# Shaping a helical minibinder against a bacterial nuclease domain

The starting design was a 63-residue minibinder that rested two helices against its target, a bacterial Phage-Barnase-EndoU-ColicinE5/D-RelE like nuclease 3 domain-containing protein. All structures and binding effects here were computed, and only experiments could confirm them.

Target sequence: MFKVKDPRGITVSLSRVCWNNHIIPEHPIMKHFHKEIKQTLEDPDCIFQSKISKTSHLYFRGHTHFKYGHFYLLVVVEIKVHHGYVKTSFPVYNLSKGGELLWKKD

Starting binder: MRELTEEEKAAIKYQAKKFKKILASSPEEIEERKEAWLNRLSVSIRAMGLTTEEFLEEVKKYL

Co-folded model of the target and the binder:
Amino acid sequence: MFKVKDPRGITVSLSRVCWNNHIIPEHPIMKHFHKEIKQTLEDPDCIFQSKISKTSHLYFRGHTHFKYGHFYLLVVVEIKVHHGYVKTSFPVYNLSKGGELLWKKD
Amino acid sequence: MRELTEEEKAAIKYQAKKFKKILASSPEEIEERKEAWLNRLSVSIRAMGLTTEEFLEEVKKYL
Repeated sequence: MFKVKDPRGITVSLSRVCWNNHIIPEHPIMKHFHKEIKQTLEDPDCIFQSKISKTSHLYFRGHTHFKYGHFYLLVVVEIKVHHGYVKTSFPVYNLSKGGELLWKKD
Repeated sequence: MRELTEEEKAAIKYQAKKFKKILASSPEEIEERKEAWLNRLSVSIRAMGLTTEEFLEEVKKYL
């Protein structure tokens, strides 16, 4: 569906298969937040290493929605050599503890 | 409780698969994993108009 560069210079892609067959079926609310995935990858508030998978990076960005209030969008990215591939995405009200902080806006 | 859409029912069925895996964990891990799982679904549960308890009852229908 798209490719963007994150603030560390890593190219991250979201495929149509991931969007249609993983994100939307598991998290239907995400049909409203396609643009927010791109924003979160390009301009995250922070990026953490996943505690569960060392090759997964967790991108978080705050958003405000008239119906859902303030939430963070989590985008889970699998890092392979020179590219990141979105694995899943969903909104959360509270940041969960990640592993190592890899990048922070500021 | 209102009638859930087919899309919402499908999402709950997806989550039931995850809950089955949580329930297969060792007894000492189940509660921590359940809390983490529910936290990750916090906005989605609210979007369905459900309480956490109502959401769990719907998930249990697919176990």

On binder helix 1, Glu7 and Ala11 lay against target Pro28, and Tyr14 covered target Pro25 and Glu26. Glu7 and Lys18 formed salt bridges with target Lys31 and Glu26, respectively.

On helix 2, Val43 nestled among target Tyr68, Pro91, Val92 and Tyr93, while Ser42 and Arg46 hydrogen-bonded to Tyr93. Arg40 leaned on target Phe90, and Ala47 on target Ile29 and Tyr68.

Each round mutated the best binder so far, the incumbent, and was judged against it.

## Round 1: Asn39→Thr/Ser42→Tyr

The prediction for Asn39→Thr/Ser42→Tyr was that binding went sharply down. No reliable docked arrangement emerged. Binder Asn39 had only grazed the target, but Ser42 had hydrogen-bonded to the backbone of target Tyr93. A bulky ring may not have fitted so close to that backbone, although the two mutations were not separated.

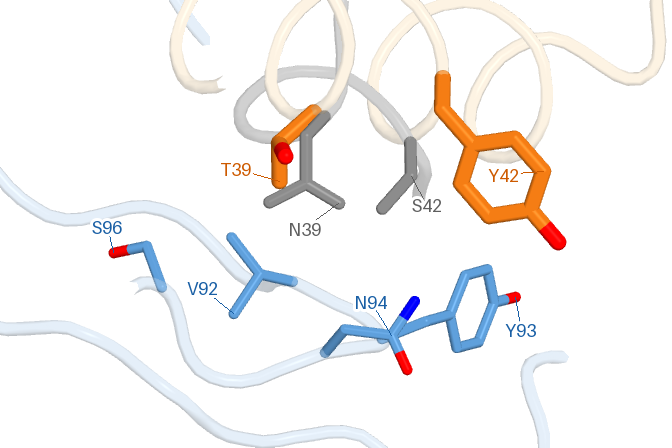
Asn39→Thr/Ser42→Tyr, overlaid on the earlier design's pose near target Val92, Tyr93, Asn94 and Ser96, with old side chains gray, new ones orange and target residues blue. These views use one predicted model apiece and draw its polar contacts as dashes; the text counts only contacts that most of the models share.

## Round 2: Gln15→Asn/Arg46→Pro

When Gln15→Asn/Arg46→Pro went into the binder, predicted affinity rose. The shorter amide at position 15 turned a glancing contact into a hydrogen bond with the backbone of target Glu26, while Pro46 gave up arginine's hold on target Tyr93.

Elsewhere, binder Tyr14 gained a hydrogen bond to target His22, and Glu7 and Leu41 settled against target Lys31 and His27, respectively, though Val43 left target Tyr68. The gains apparently outweighed the losses, and both mutations were carried forward.

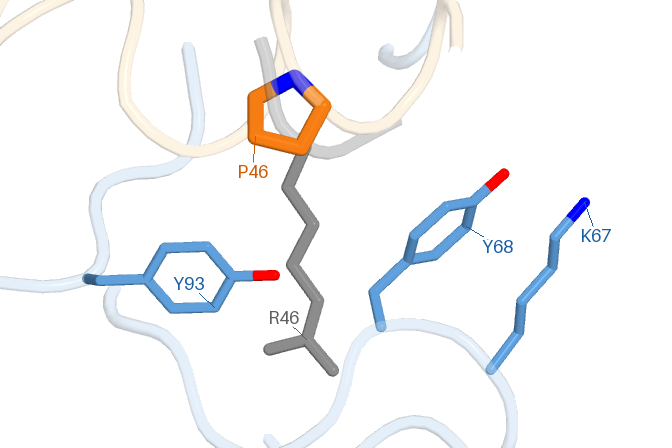
Arg46→Pro beside target Lys67, Tyr68 and Tyr93.

## Round 3: Tyr14→Asp/Asn39→Ser/Arg40→Lys/Val43→Leu

What Tyr14→Asp/Asn39→Ser/Arg40→Lys/Val43→Leu did was greatly reduce predicted binding. The complex could not be modelled with confidence. Aspartate replaced a ring that had covered target Pro25 and Glu26, possibly setting like charges together, and leucine reshaped the contact with target Pro91, Val92 and Tyr93. No single cause could be assigned.

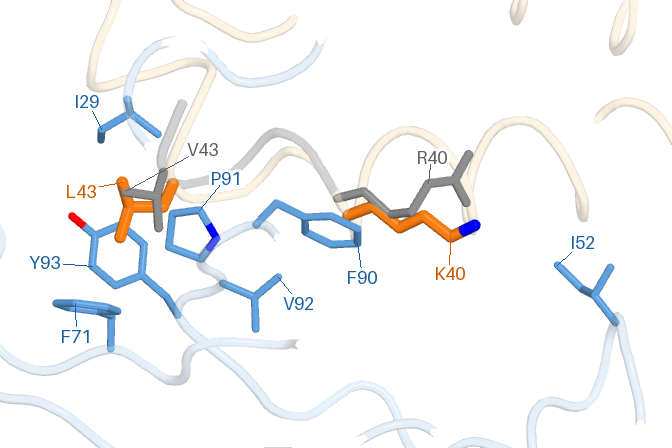
Val43→Leu and Arg40→Lys near target Ile29, Phe71, Phe90, Pro91, Val92 and Tyr93.

## Round 4: Glu3→Lys/Val43→Asn

Engineered into the incumbent, Glu3→Lys/Val43→Asn severely loosened predicted binding. No convincing pose remained. Binder Glu3 lay in a loop without lasting target contact, making position 43 the likelier cause. A polar amide would be poorly suited to the largely nonpolar patch that valine had occupied.

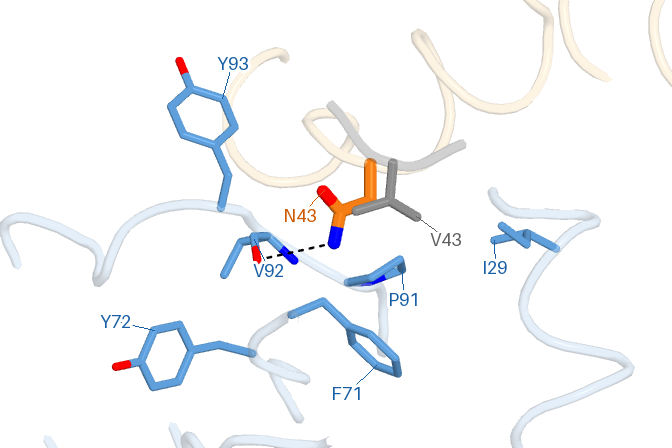
Val43→Asn among target Ile29, Phe71, Pro91, Val92 and Tyr93.

## Round 5: Leu41→Asn/Ala47→Ser

For Leu41→Asn/Ala47→Ser, the computed verdict was that binding went up. Binder Asn41 only brushed target His27, where leucine had packed. Ser47 kept alanine's contact with target Ile29 and also reached Tyr68. A small hydroxyl may have suited the edge of that patch, though neither mutation was tested alone. The pair became part of the incumbent.

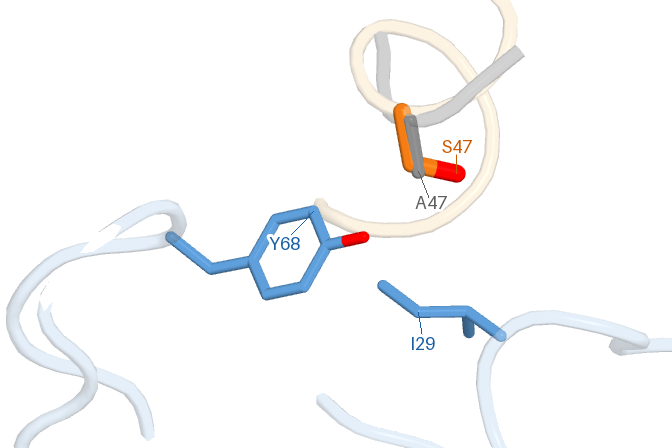
Ala47→Ser beside target Ile29 and Tyr68.

## Round 6: Ala10→Gln/Arg40→Met/Ser42→Val/Val43→Phe

With Ala10→Gln/Arg40→Met/Ser42→Val/Val43→Phe in the binder, predicted affinity fell steeply. Gln10 remained peripheral and Met40 still met target Phe90, but Val42, lacking a hydroxyl, lost the bond to the target Tyr93 backbone. Phe43 reached target Ile29, Tyr68 and Phe71 while leaving Val92.

Binder Ser44 also lost a hydrogen bond to target His27, and Ser47 left target Tyr68, suggesting that added bulk had shifted the helix.

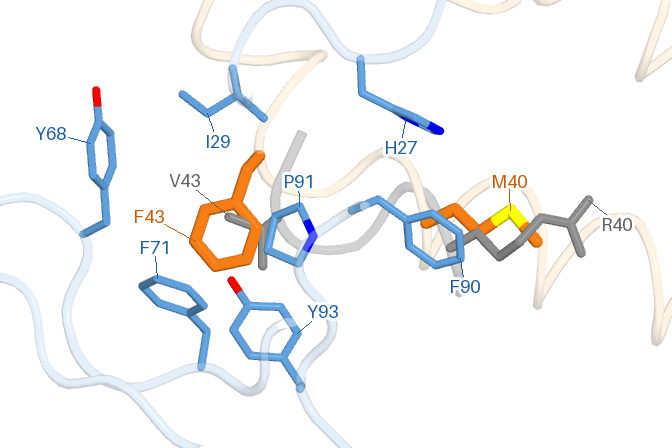
Val43→Phe and Arg40→Met near target Ile29, Tyr68, Phe71, Phe90, Pro91 and Tyr93.

## Round 7: Ala11→Gly/Phe19→Tyr

The effect of Ala11→Gly/Phe19→Tyr was to reduce predicted binding. Without its methyl group, binder position 11 merely skimmed target Pro28, and Ser44 lost its bond to target His27. Neither ring at position 19 made steady target contact. Thinner packing was a possible cause, at least in this sequence context.

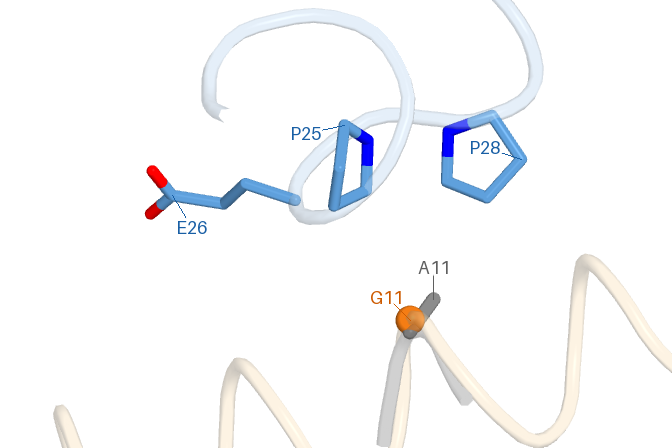
Ala11→Gly opposite target Pro25, Glu26 and Pro28.

## Round 8: Tyr14→Trp/Asn39→Leu/Val43→Leu/Ser44→Ala

Built into the incumbent, Tyr14→Trp/Asn39→Leu/Val43→Leu/Ser44→Ala greatly loosened modelled binding. The binder found no dependable placement. The mutations removed the hydroxyls at positions 14 and 44, which had bonded to target His22 and His27. As in round 3, leucine also replaced the compact Val43, a recurring suspect.

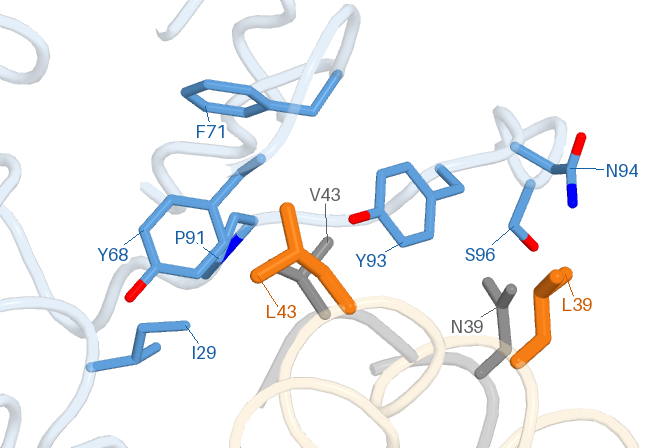
Val43→Leu and Asn39→Leu near target Tyr68, Phe71, Pro91, Tyr93, Asn94 and Ser96.

## Round 9: Asn39→His/Thr52→Asn

The prediction for Asn39→His/Thr52→Asn was that binding stayed about flat. Where asparagine had hardly engaged, binder His39 lay against target Val92 and Ser96 and hydrogen-bonded to the Asn94 backbone. Position 52, on helix 3, stayed clear of the target.

Binder Ser44 and Ser47 lost their contacts with target His27 and Ile29, respectively, perhaps cancelling the gain. The incumbent stood.

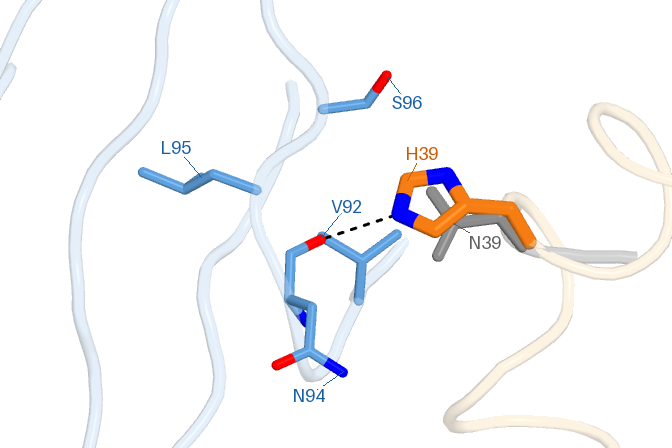
Asn39→His beside target Val92, Asn94, Leu95 and Ser96.

## Round 10: Glu7→Asp/Asn41→Leu

When Glu7→Asp/Asn41→Leu was introduced, predicted affinity fell sharply. Binder Asp7 kept the salt bridge to target Lys31 but, one methylene shorter, no longer lay against Pro28. Leu41 regained its packing on target His27, reversing half of round 5. These modest contact changes did not fully explain so large a drop.

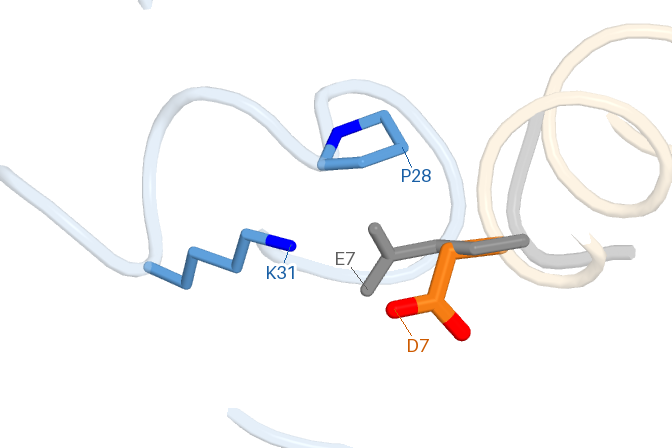
Glu7→Asp beside target Pro28 and Lys31.

## Round 11: Ala11→Gly/Phe19→Tyr/Trp37→Phe/Asn39→His

What Ala11→Gly/Phe19→Tyr/Trp37→Phe/Asn39→His did was boost predicted binding. Binder His39 again engaged target Val92, Asn94 and Ser96, while Gly11 only skimmed the target. Binder Tyr14, Ser44 and Ser47 lost their links to target His22, His27 and Ile29, respectively.

The contacts did not explain why mutations from the weaker round 7 and the neutral round 9 worked here. The only newcomer, Phe37, had no steady target contact but may have altered the binder's internal packing. All four were carried forward.

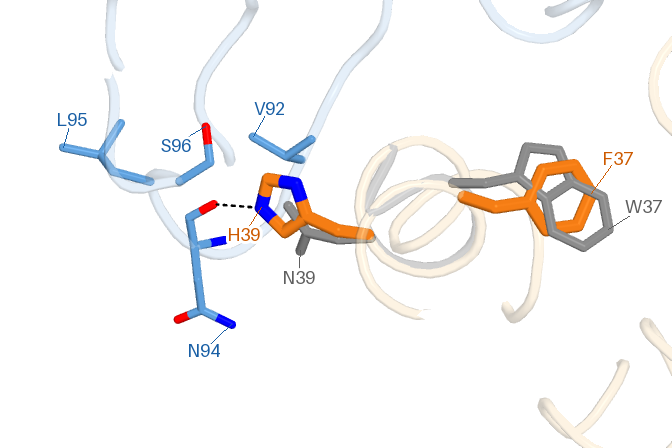
Asn39→His and Trp37→Phe, with target Val92, Asn94, Leu95 and Ser96.

## Round 12: Glu7→Leu/Tyr14→Asp

Placed in the incumbent, Glu7→Leu/Tyr14→Asp drastically loosened predicted binding. No trustworthy pose was found. Leucine could not form glutamate's salt bridge with target Lys31, and aspartate again put a short acid where a ring had covered target Pro25 and Glu26. Together they may have undermined helix 1's footing.

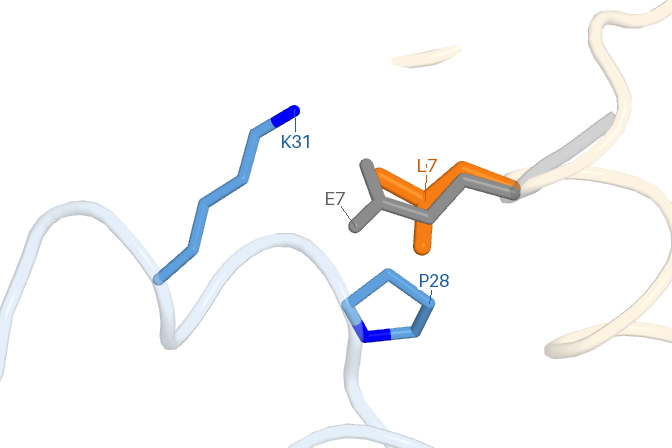
Glu7→Leu, overlaid on the earlier design's pose beside target Pro28 and Lys31.

## Round 13: Tyr14→Arg/Arg40→Gln

For Tyr14→Arg/Arg40→Gln, computed binding went down. Binder Arg14 preserved the packing on target Pro25 and Glu26 and added a hydrogen bond to the Asn21 backbone. Gln40 still touched target Phe90 but lacked the salt bridge that Arg40 had by then formed with target Glu26. That missing charge pair was a plausible cause.

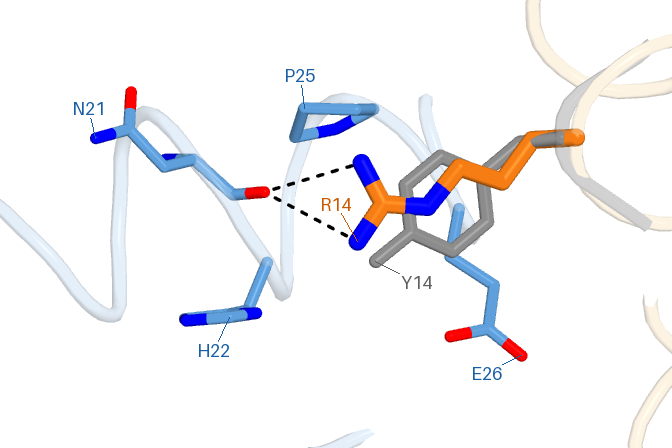
Tyr14→Arg beside target Asn21, His22, Pro25 and Glu26.

## Round 14: Gly11→Asp/Asn15→Gln/Ser42→Glu/Ser47→Phe

Once Gly11→Asp/Asn15→Gln/Ser42→Glu/Ser47→Phe was in the binder, predicted affinity fell steeply. Yet contacts multiplied. Binder Asp11 met target Pro28, Glu42 bonded to the target backbone at Tyr93 and Asn94, and Phe47 spread from target Tyr68 to Ile29, His32 and His65. Gln15 retained the bond to target Glu26.

Binder Glu7, however, lost its packing on target Pro28 and Lys31. Displacement by the larger side chains, or the cost of burying acids, may have outweighed the additions.

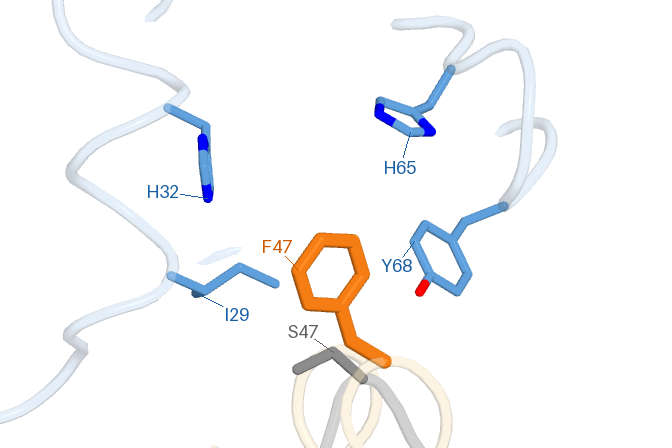
Ser47→Phe among target Ile29, His32, His65 and Tyr68.

## Round 15: Val43→Ile/Pro46→Leu

The effect of Val43→Ile/Pro46→Leu was a large reduction in predicted binding. Binder Ile43 kept valine's contacts and added target Phe71, and Leu46 packed against target Tyr93, which proline had only grazed. But binder Lys18 lost its salt bridge to target Glu26, and Ser42 its bond to the Tyr93 backbone. The extra bulk seemed to have pushed these polar pairs out of alignment.

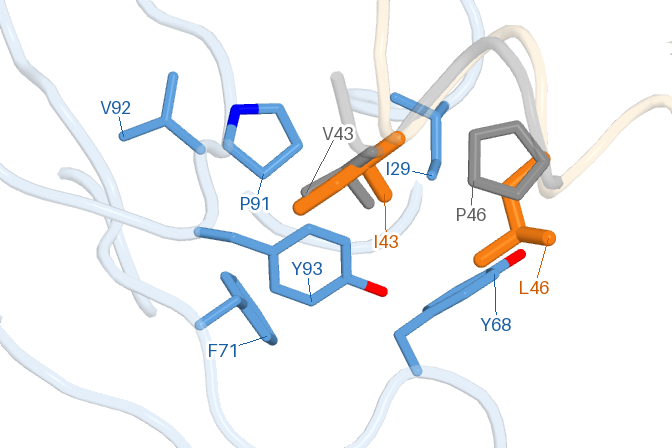
Val43→Ile and Pro46→Leu near target Tyr68, Phe71, Pro91, Val92 and Tyr93.

## Round 16: Glu7→Gln/Gly11→Met/Tyr14→Leu/Asn15→Gln

Engineered into the incumbent, Glu7→Gln/Gly11→Met/Tyr14→Leu/Asn15→Gln roughly preserved predicted binding. Binder Gln7 lost contact with target Lys31 but stayed on Pro28, where Met11 joined it. Leu14 covered target Pro25 and Glu26 as tyrosine had, and Gln15 kept the backbone bond to Glu26. Nonpolar packing may have compensated for the lost salt bridge. The incumbent was retained.

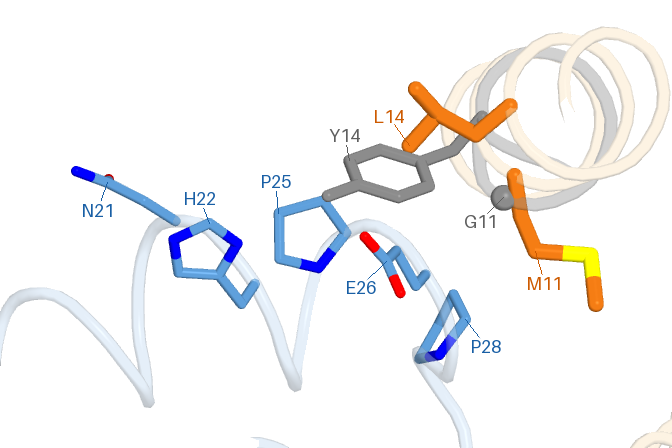
Tyr14→Leu and Gly11→Met near target Pro25, Glu26 and Pro28.

## The final design and what the target favored

The best design came from round 11 and also carried the mutations of rounds 2 and 5. It was predicted to bind far better than the start, with a confidently modelled interface.

Final binder: MRELTEEEKAGIKYNAKKYKKILASSPEEIEERKEAFLHRNSVSIPSMGLTTEEFLEEVKKYL

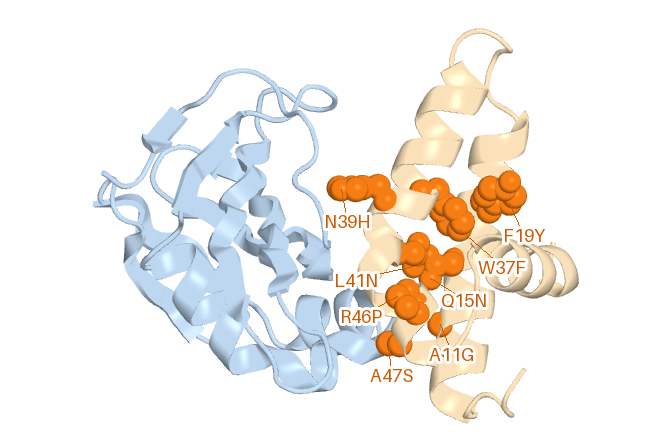
The whole final complex, with the target pale blue, the binder pale orange and side chains that differ from the start as orange spheres.

Because mutations came in groups, preferences at single positions remained inferences. On binder helix 1, the predictions favored a side chain at position 7 long enough to cover target Pro28, with its charge apparently replaceable. They favored tyrosine or leucine at 14 over target Pro25, an amide at 15 for the target Glu26 backbone, and Lys18 for that residue's acid.

On helix 2, they favored Val43 most consistently, since every variant replacing it fared far worse. Around it they favored small Ser42 for the target Tyr93 backbone, small Ser47 beside target Tyr68, and Arg40 spanning target Glu26 and Phe90. His39 fitted against the target's Asn94 loop, though it accompanied a gain in only one combination.

The predictions argued against aspartate at binder positions 7 and 14, a polar residue at 43, and extra bulk at 42, 43, 46 or 47. Added contacts tended not to pay when they displaced existing ones.